Biochemist: The target is a DUF6894 domain-containing protein from Mesorhizobium: MARFFFDLTENGNVTEDNEGSELPDTETATDEAVKALTEIARETLPHDGNECELAFIIRDEERPIAEAVIRFELRPL

The starting nanobody, numbered sequentially, is: QVQLQESGGGLVQPGGSLRLSCAASGFTFKDYIMSWVRQAPGEGREWVSSITGKTGLKYYADSVKGRFTIARDNVKNTLYLLMDSLKSDDTAVYYCARQGNNGEFDSWGQGTQVTVSS

In silico complex, binder last:
Amino acid sequence: MARFFFDLTENGNVTEDNEGSELPDTETATDEAVKALTEIARETLPHDGNECELAFIIRDEERPIAEAVIRFELRPL
Amino acid sequence: QVQLQESGGGLVQPGGSLRLSCAASGFTFKDYIMSWVRQAPGEGREWVSSITGKTGLKYYADSVKGRFTIARDNVKNTLYLLMDSLKSDDTAVYYCARQGNNGEFDSWGQGTQVTVSS
């Protein structure tokens, strides 16, 4: 068990996770981040926008350890 | 073949500045968290700073926060460390490192020496 922190970025706007979560290992933390990110994407990808970038930065207590990113582009024809 | 090559180290006086560079090749540079790690004589390796790949977020150890600036150029595949207000405690070999699976460093450069002395 270790404590992991999940900072959300939405088009450059960062929401820091100051509480953290106790998880068994890094693989579990990255899986949870990806799962949560896809749920956020489903609700927030633009009805009006042409592009969006969502990411979680996964940190342990010392430093960032992984980055999960979703990019959406709607290109006119 | 992952290759990381640091440059820009040298001898400076306290209060001085240096810019380190790390040329990267053999992998998709923009997809990886990149880090600077230093090792002073007789000590273990100490994480200094990281920058995320695509989002470009910057993270620093407390010992260097406010004095050092990490940056990357994803077109030139180059990692930078701008060091200001250098102190004797910053004397170390500085390594460029790629962060791999599970957050561990999986590739390292040869290091560049920074010496801060009056």

Structural biologist: Every structure and effect discussed is a computational prediction, not a measurement.

Biochemist: Binder Ile33 touches target Pro64, Ile65 and Ala66, while Gly103 and Phe105 contact target Arg63. True or false: Ile33 to Leu, Gly103 to Val and Phe105 to Val would favor binding over our starting reference.

Structural biologist: False; predicted binding is far worse. No reliable pose emerges to show why.

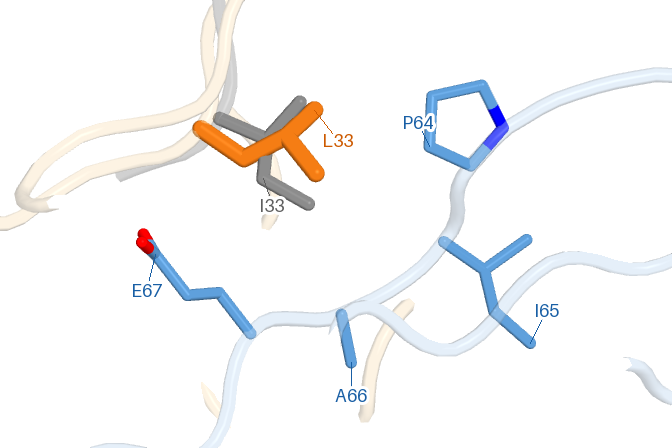
Ile33 to Leu near target Pro64 and Ala66, with the old side chain gray, the new orange and target residues blue. These views use one predicted model apiece and draw its polar contacts as dashes; some don't hold up in repeat predictions, and the text doesn't count them.

Biochemist: Is Gly103 to Trp alone a downgrade? The glycine's backbone hydrogen-bonds to target Arg63.

Structural biologist: No, the prediction is essentially a lateral move, so the reference stays. Tryptophan keeps that bond and reaches target Thr26, Thr30 and Ala66, but binder Gln99 loses a hydrogen bond to target Pro64, possibly offsetting the packing.

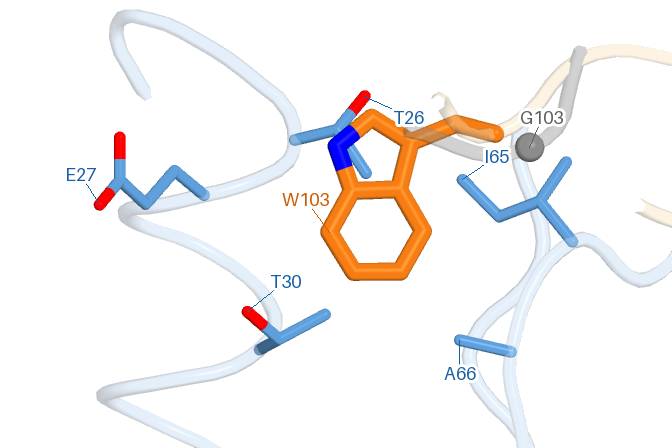
Gly103 to Trp near target Thr26, Thr30 and Ala66.

Biochemist: What comes of Gly53 to Ser, Tyr59 to Asp and Phe105 to Trp? On the target, the glycine hydrogen-bonds to Glu67, the tyrosine to Asp7, and the phenylalanine touches Arg63.

Structural biologist: A large predicted reduction, without a trustworthy pose. Aspartate might repel target Asp7, although no substitution is isolated.

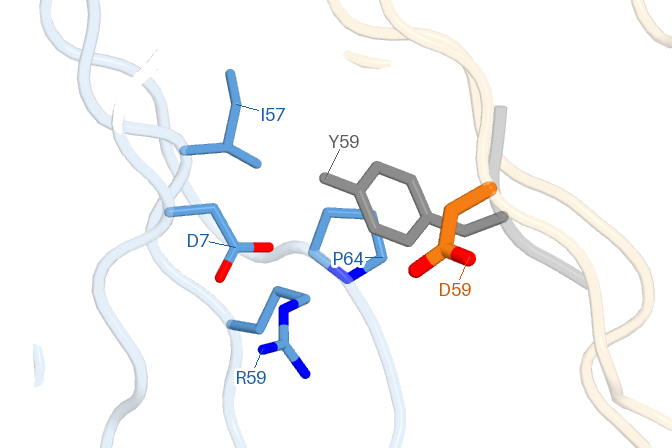
Tyr59 to Asp near target Asp7, Ile57 and Arg59.

Biochemist: Binder Lys54 contacts target Glu67, Val69 and Arg71. How would Lys54 to Ser, with Ile33 to Tyr and Phe105 to Tyr, change the interaction?

Structural biologist: It would be expected to weaken greatly. The binder cannot be placed confidently, leaving the cause unclear.

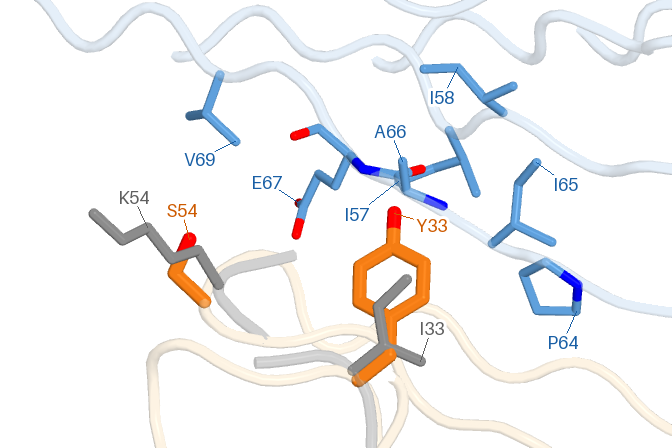
Ile33 to Tyr and Lys54 to Ser near target Pro64, Glu67 and Val69.

Biochemist: Binder Thr52 and Leu57 touch target Ile57, and the leucine also meets target Val14. True or false: Ile33 to Phe, Thr52 to Ala and Leu57 to Thr would favor binding.

Structural biologist: False; modelled binding drops sharply. Phenylalanine reaches target Ile57, but Ala52 and Thr57 only graze it. The smaller side chains may leave this hydrophobic strand surface poorly covered.

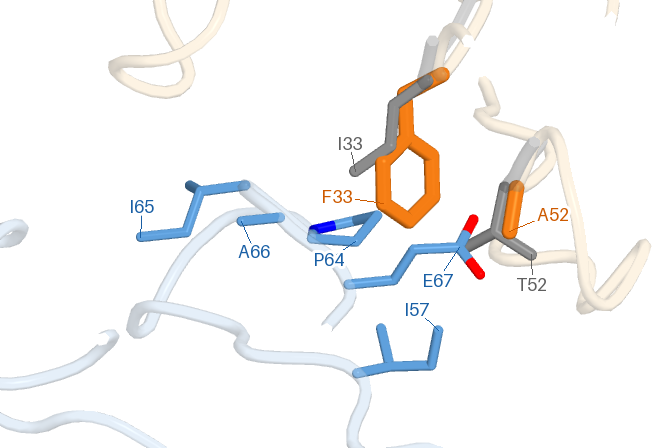
Ile33 to Phe and Thr52 to Ala near target Ile57 and Glu67.

Biochemist: Is Lys30 to Arg, Thr52 to Val and Asn102 to Ser a downgrade? The lysine has no steady partner, the threonine touches target Ile57, and the asparagine brushes target Thr26.

Structural biologist: Yes, a predicted downgrade. Val52 meets target Ile57 and Glu67, but binder Gly53 loses its hydrogen bond to that glutamate and Thr55 its packing, suggesting a disturbed CDR2 loop.

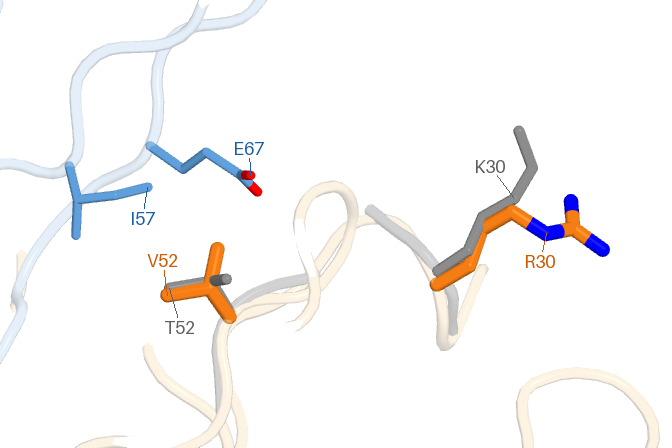
Thr52 to Val and Lys30 to Arg, with target Ile57 and Glu67.

Biochemist: Binder Ser50 rests against target Pro64. What's the outcome of Ser50 to Arg?

Structural biologist: A reduction in computed binding. Arginine forms a salt bridge with target Glu10 in a different pose, perhaps because it cannot fit serine's space.

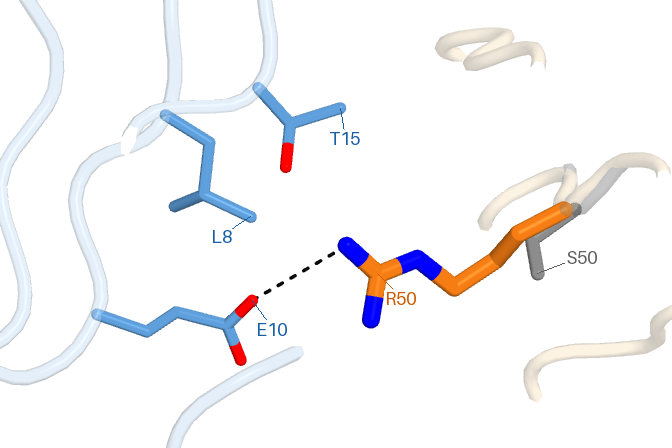
Ser50 to Arg near target Glu10, with the old binder laid onto the new pose.

Biochemist: Binder Lys58 makes no lasting contact. How would Lys58 to Gln, with Thr52 to Val and Asn102 to Ser, change the interaction?

Structural biologist: It is predicted to weaken. Val52 again touches target Glu67, and the same neighboring contacts vanish. Losing threonine's hydroxyl is a plausible cause, though Ser102 accompanies it both times.

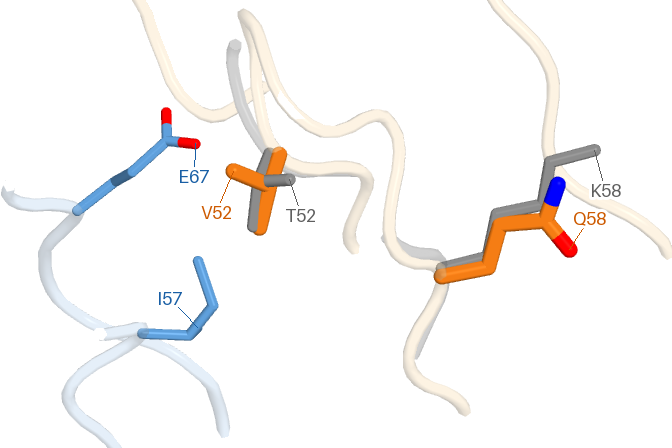
Thr52 to Val and Lys58 to Gln, with target Ile57 and Glu67.

Biochemist: Binder Lys54 lies near positively charged target Arg71, while Gly103 and Phe105 contact target Arg63. True or false: Lys54 to Leu, Gly103 to Tyr and Phe105 to His would favor binding.

Structural biologist: True in the prediction, and this becomes the reference. Leu54 packs against target Glu67 and Val69, Tyr103 covers target Thr26, Thr30, Ile65 and Ala66, hydrogen-bonding to Thr30, and His105 still meets target Arg63. Less repulsion and broader packing may both help.

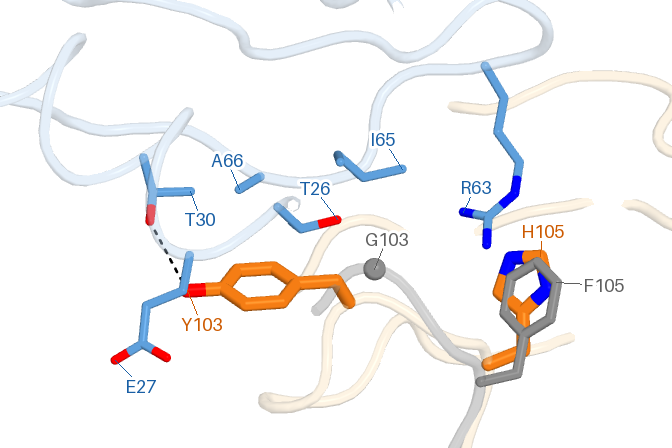
Gly103 to Tyr and Phe105 to His near target Thr30 and Arg63.

Biochemist: Is reverting Tyr103 to Gly, removing that ring's contacts, a downgrade?

Structural biologist: Yes, a computed downgrade, although glycine's backbone bonds to target Arg63 and binder Gln99 regains its bond to target Pro64. Tyrosine therefore contributes in this design, probably by bridging the target's helix and strand.

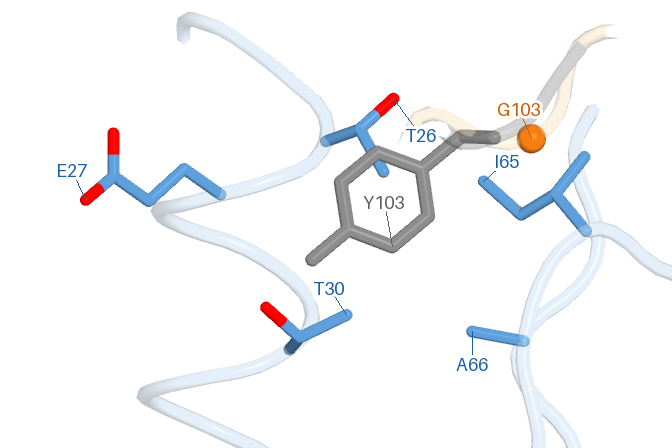
Tyr103 to Gly near target Thr26, Thr30 and Ile65.

Biochemist: Binder Gln99 hydrogen-bonds to target Arg63 and Ile65. What comes of Gln99 to Val, with Leu54 to Val and His105 to Phe?

Structural biologist: A predicted improvement, and the new reference. Val54 and Phe105 keep their predecessors' contacts, Val99 lies against target Ile65, and Tyr103 gains a backbone bond to target Arg63. Nonpolar packing may outweigh glutamine's hydrogen bonds, but the contributions cannot be separated.

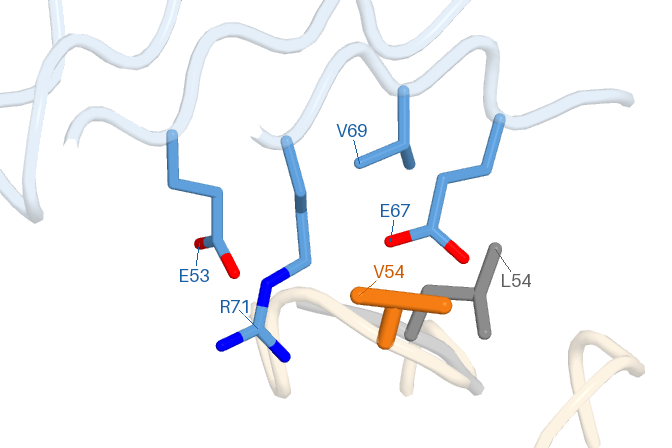
Leu54 to Val near target Glu67, Val69 and Arg71.

Biochemist: Binder Ile33, Val99 and Tyr103 all touch target Ile65. How would Ile33 to Phe, Val99 to Asp and Tyr103 to Met change the interaction?

Structural biologist: The modelled interaction weakens greatly. Asp99 forms a salt bridge with target Arg63 and Phe33 adds target Glu67, but Met103 misses target Thr30 and Ala66. Partly burying a charge may cost more than the bridge returns.

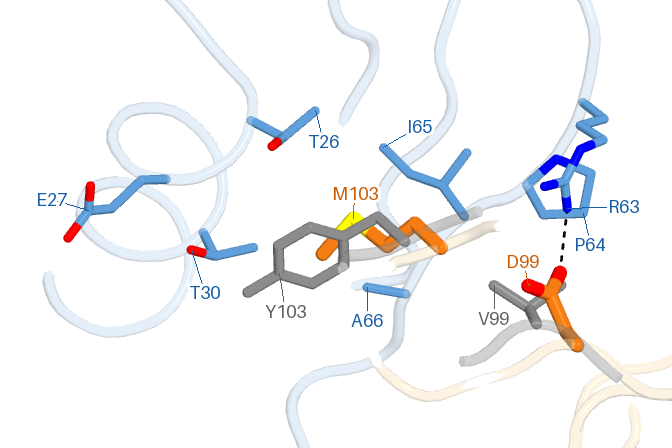
Tyr103 to Met and Val99 to Asp near target Thr26, Arg63 and Ile65.

Biochemist: Binder Val54 and Thr55 hydrogen-bond to target Glu67, and Tyr59 to target Asp7. True or false: Val54 to Lys, Thr55 to Lys and Tyr59 to His would favor binding.

Structural biologist: False; expected binding is much poorer, with no dependable pose. Removing both hydroxyls that engage those acids could contribute.

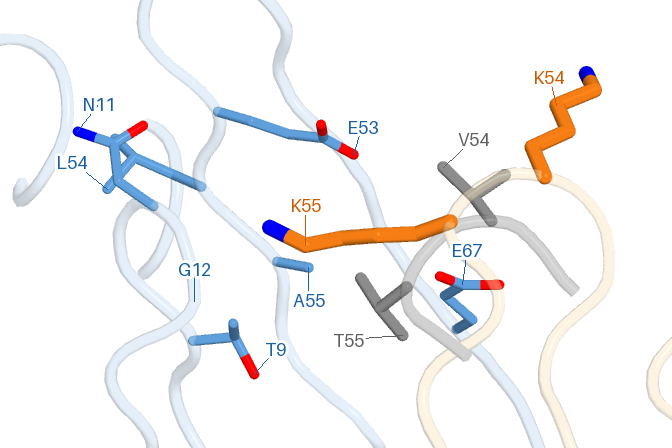
Thr55 to Lys and Val54 to Lys near target Glu53 and Glu67.

Biochemist: Is Ile33 to Val, Thr52 to Trp and Thr55 to Arg a downgrade? Their target partners include Ala66, Ile57 and Glu67, respectively.

Structural biologist: Yes, a large predicted downgrade. The pose is uncertain, so crowding by the bulky replacements for threonine is only a guess.

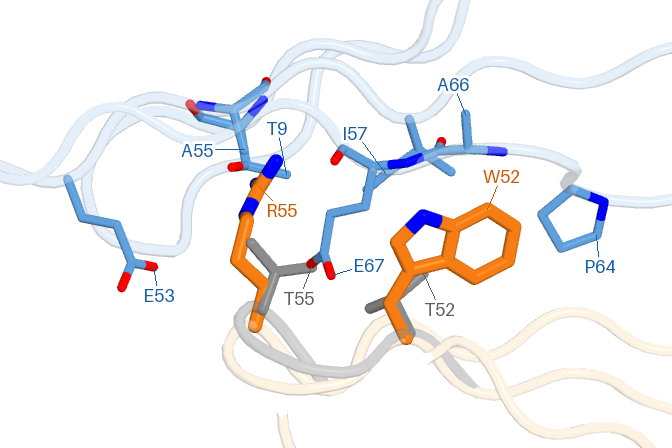
Thr55 to Arg and Thr52 to Trp, laid onto the earlier pose near target Ile57 and Glu67.

Biochemist: Binder Gly53 bonds through its backbone to target Glu67. What's the outcome of Gly53 to Pro?

Structural biologist: A computed improvement, carried forward as the reference. Proline lacks a backbone amide hydrogen and trades the bond for packing against that glutamate. Its ring may also hold CDR2 in a suitable shape.

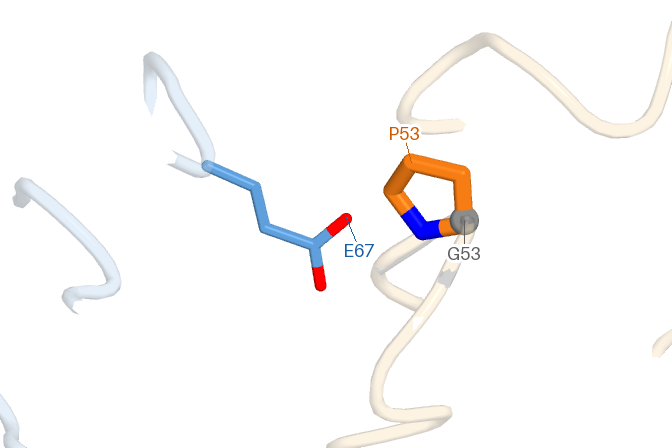
Gly53 to Pro beside target Glu67.

Biochemist: Binder Pro53 and Val54 touch target Glu67, while Asn102 has no steady partner. How would Pro53 to Gly, Val54 to Lys and Asn102 to Asp change the interaction?

Structural biologist: It is expected to weaken. Glycine recovers its hydrogen bond, but proline's packing disappears and lysine sits near target Arg71 again, probably restoring repulsion.

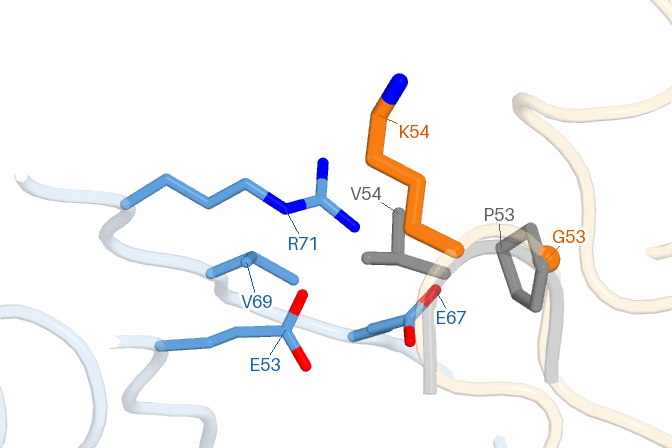
Val54 to Lys and Pro53 to Gly near target Glu67 and Arg71.

Biochemist: Binder Tyr59 hydrogen-bonds to target Asp7 and lies against target Ile57, Arg59 and Pro64. True or false: Tyr59 to Trp would favor binding.

Structural biologist: False; predicted binding falls steeply. Tryptophan keeps those packing partners but loses the bond, while binder Trp47 and Leu57 lose contact with target Pro64 and Thr9, respectively. Both tyrosine's hydroxyl and its size seem important.

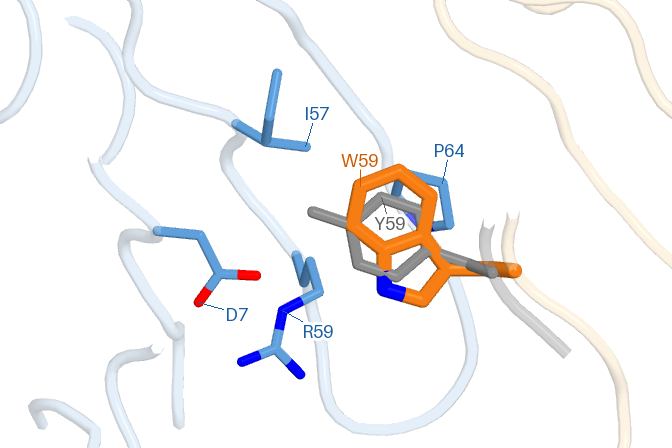
Tyr59 to Trp near target Asp7, Ile57, Arg59 and Pro64.

Biochemist: Is Lys30 to Ser, Val54 to Ile and Tyr103 to Gly a downgrade? The lysine lacks steady contacts, the valine touches target Glu67 and Val69, and the tyrosine spans the target's helix and strand.

Structural biologist: No, predicted binding is about level, and the reference stays. Ile54 keeps valine's contacts, while the tyrosine's packing and binder Glu104's salt bridge with target Arg63 disappear. Another substitution may compensate, but the contacts don't show how.

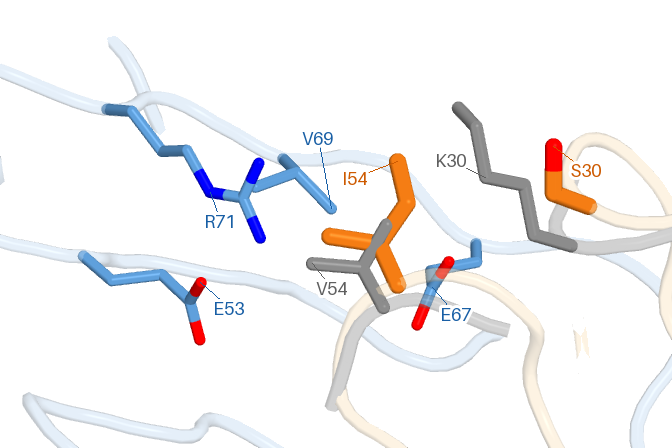
Val54 to Ile and Lys30 to Ser, with target Glu67 and Val69.

Biochemist: Which design is best overall?

Structural biologist: The one carrying Gly53 to Pro, Lys54 to Val, Gln99 to Val and Gly103 to Tyr, predicted to bind far better than the start: QVQLQESGGGLVQPGGSLRLSCAASGFTFKDYIMSWVRQAPGEGREWVSSITPVTGLKYYADSVKGRFTIARDNVKNTLYLLMDSLKSDDTAVYYCARVGNNYEFDSWGQGTQVTVSS

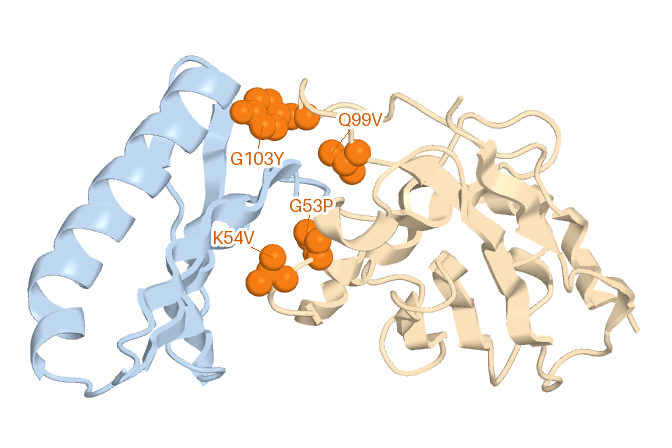
The final complex, with the target pale blue, the binder pale orange and substituted side chains as orange spheres.

Biochemist: What does this target want from a binder?

Structural biologist: The predictions favor a CDR2 fitted closely to the target's strands. Binder Tyr59 bonds to target Asp7, Leu57 covers target Ile57, and Thr52, Pro53 and Thr55 engage target Glu67. An aliphatic side chain at binder position 54 appears to suit target Val69.

Elsewhere, they favor nonpolar Ile33 and Val99 near target Ile65, small Ser50 against target Pro64, and aromatic Trp47 and Phe105 against target Arg63. Tyr103 reaches the target's helix, though its benefit may depend on context.

They argue against arginine at binder position 50 and tryptophan at 59. Less certainly, because these came in combinations, they disfavor lysine at 54, aspartate at 99, and replacing Ile33, Thr52 or Thr55.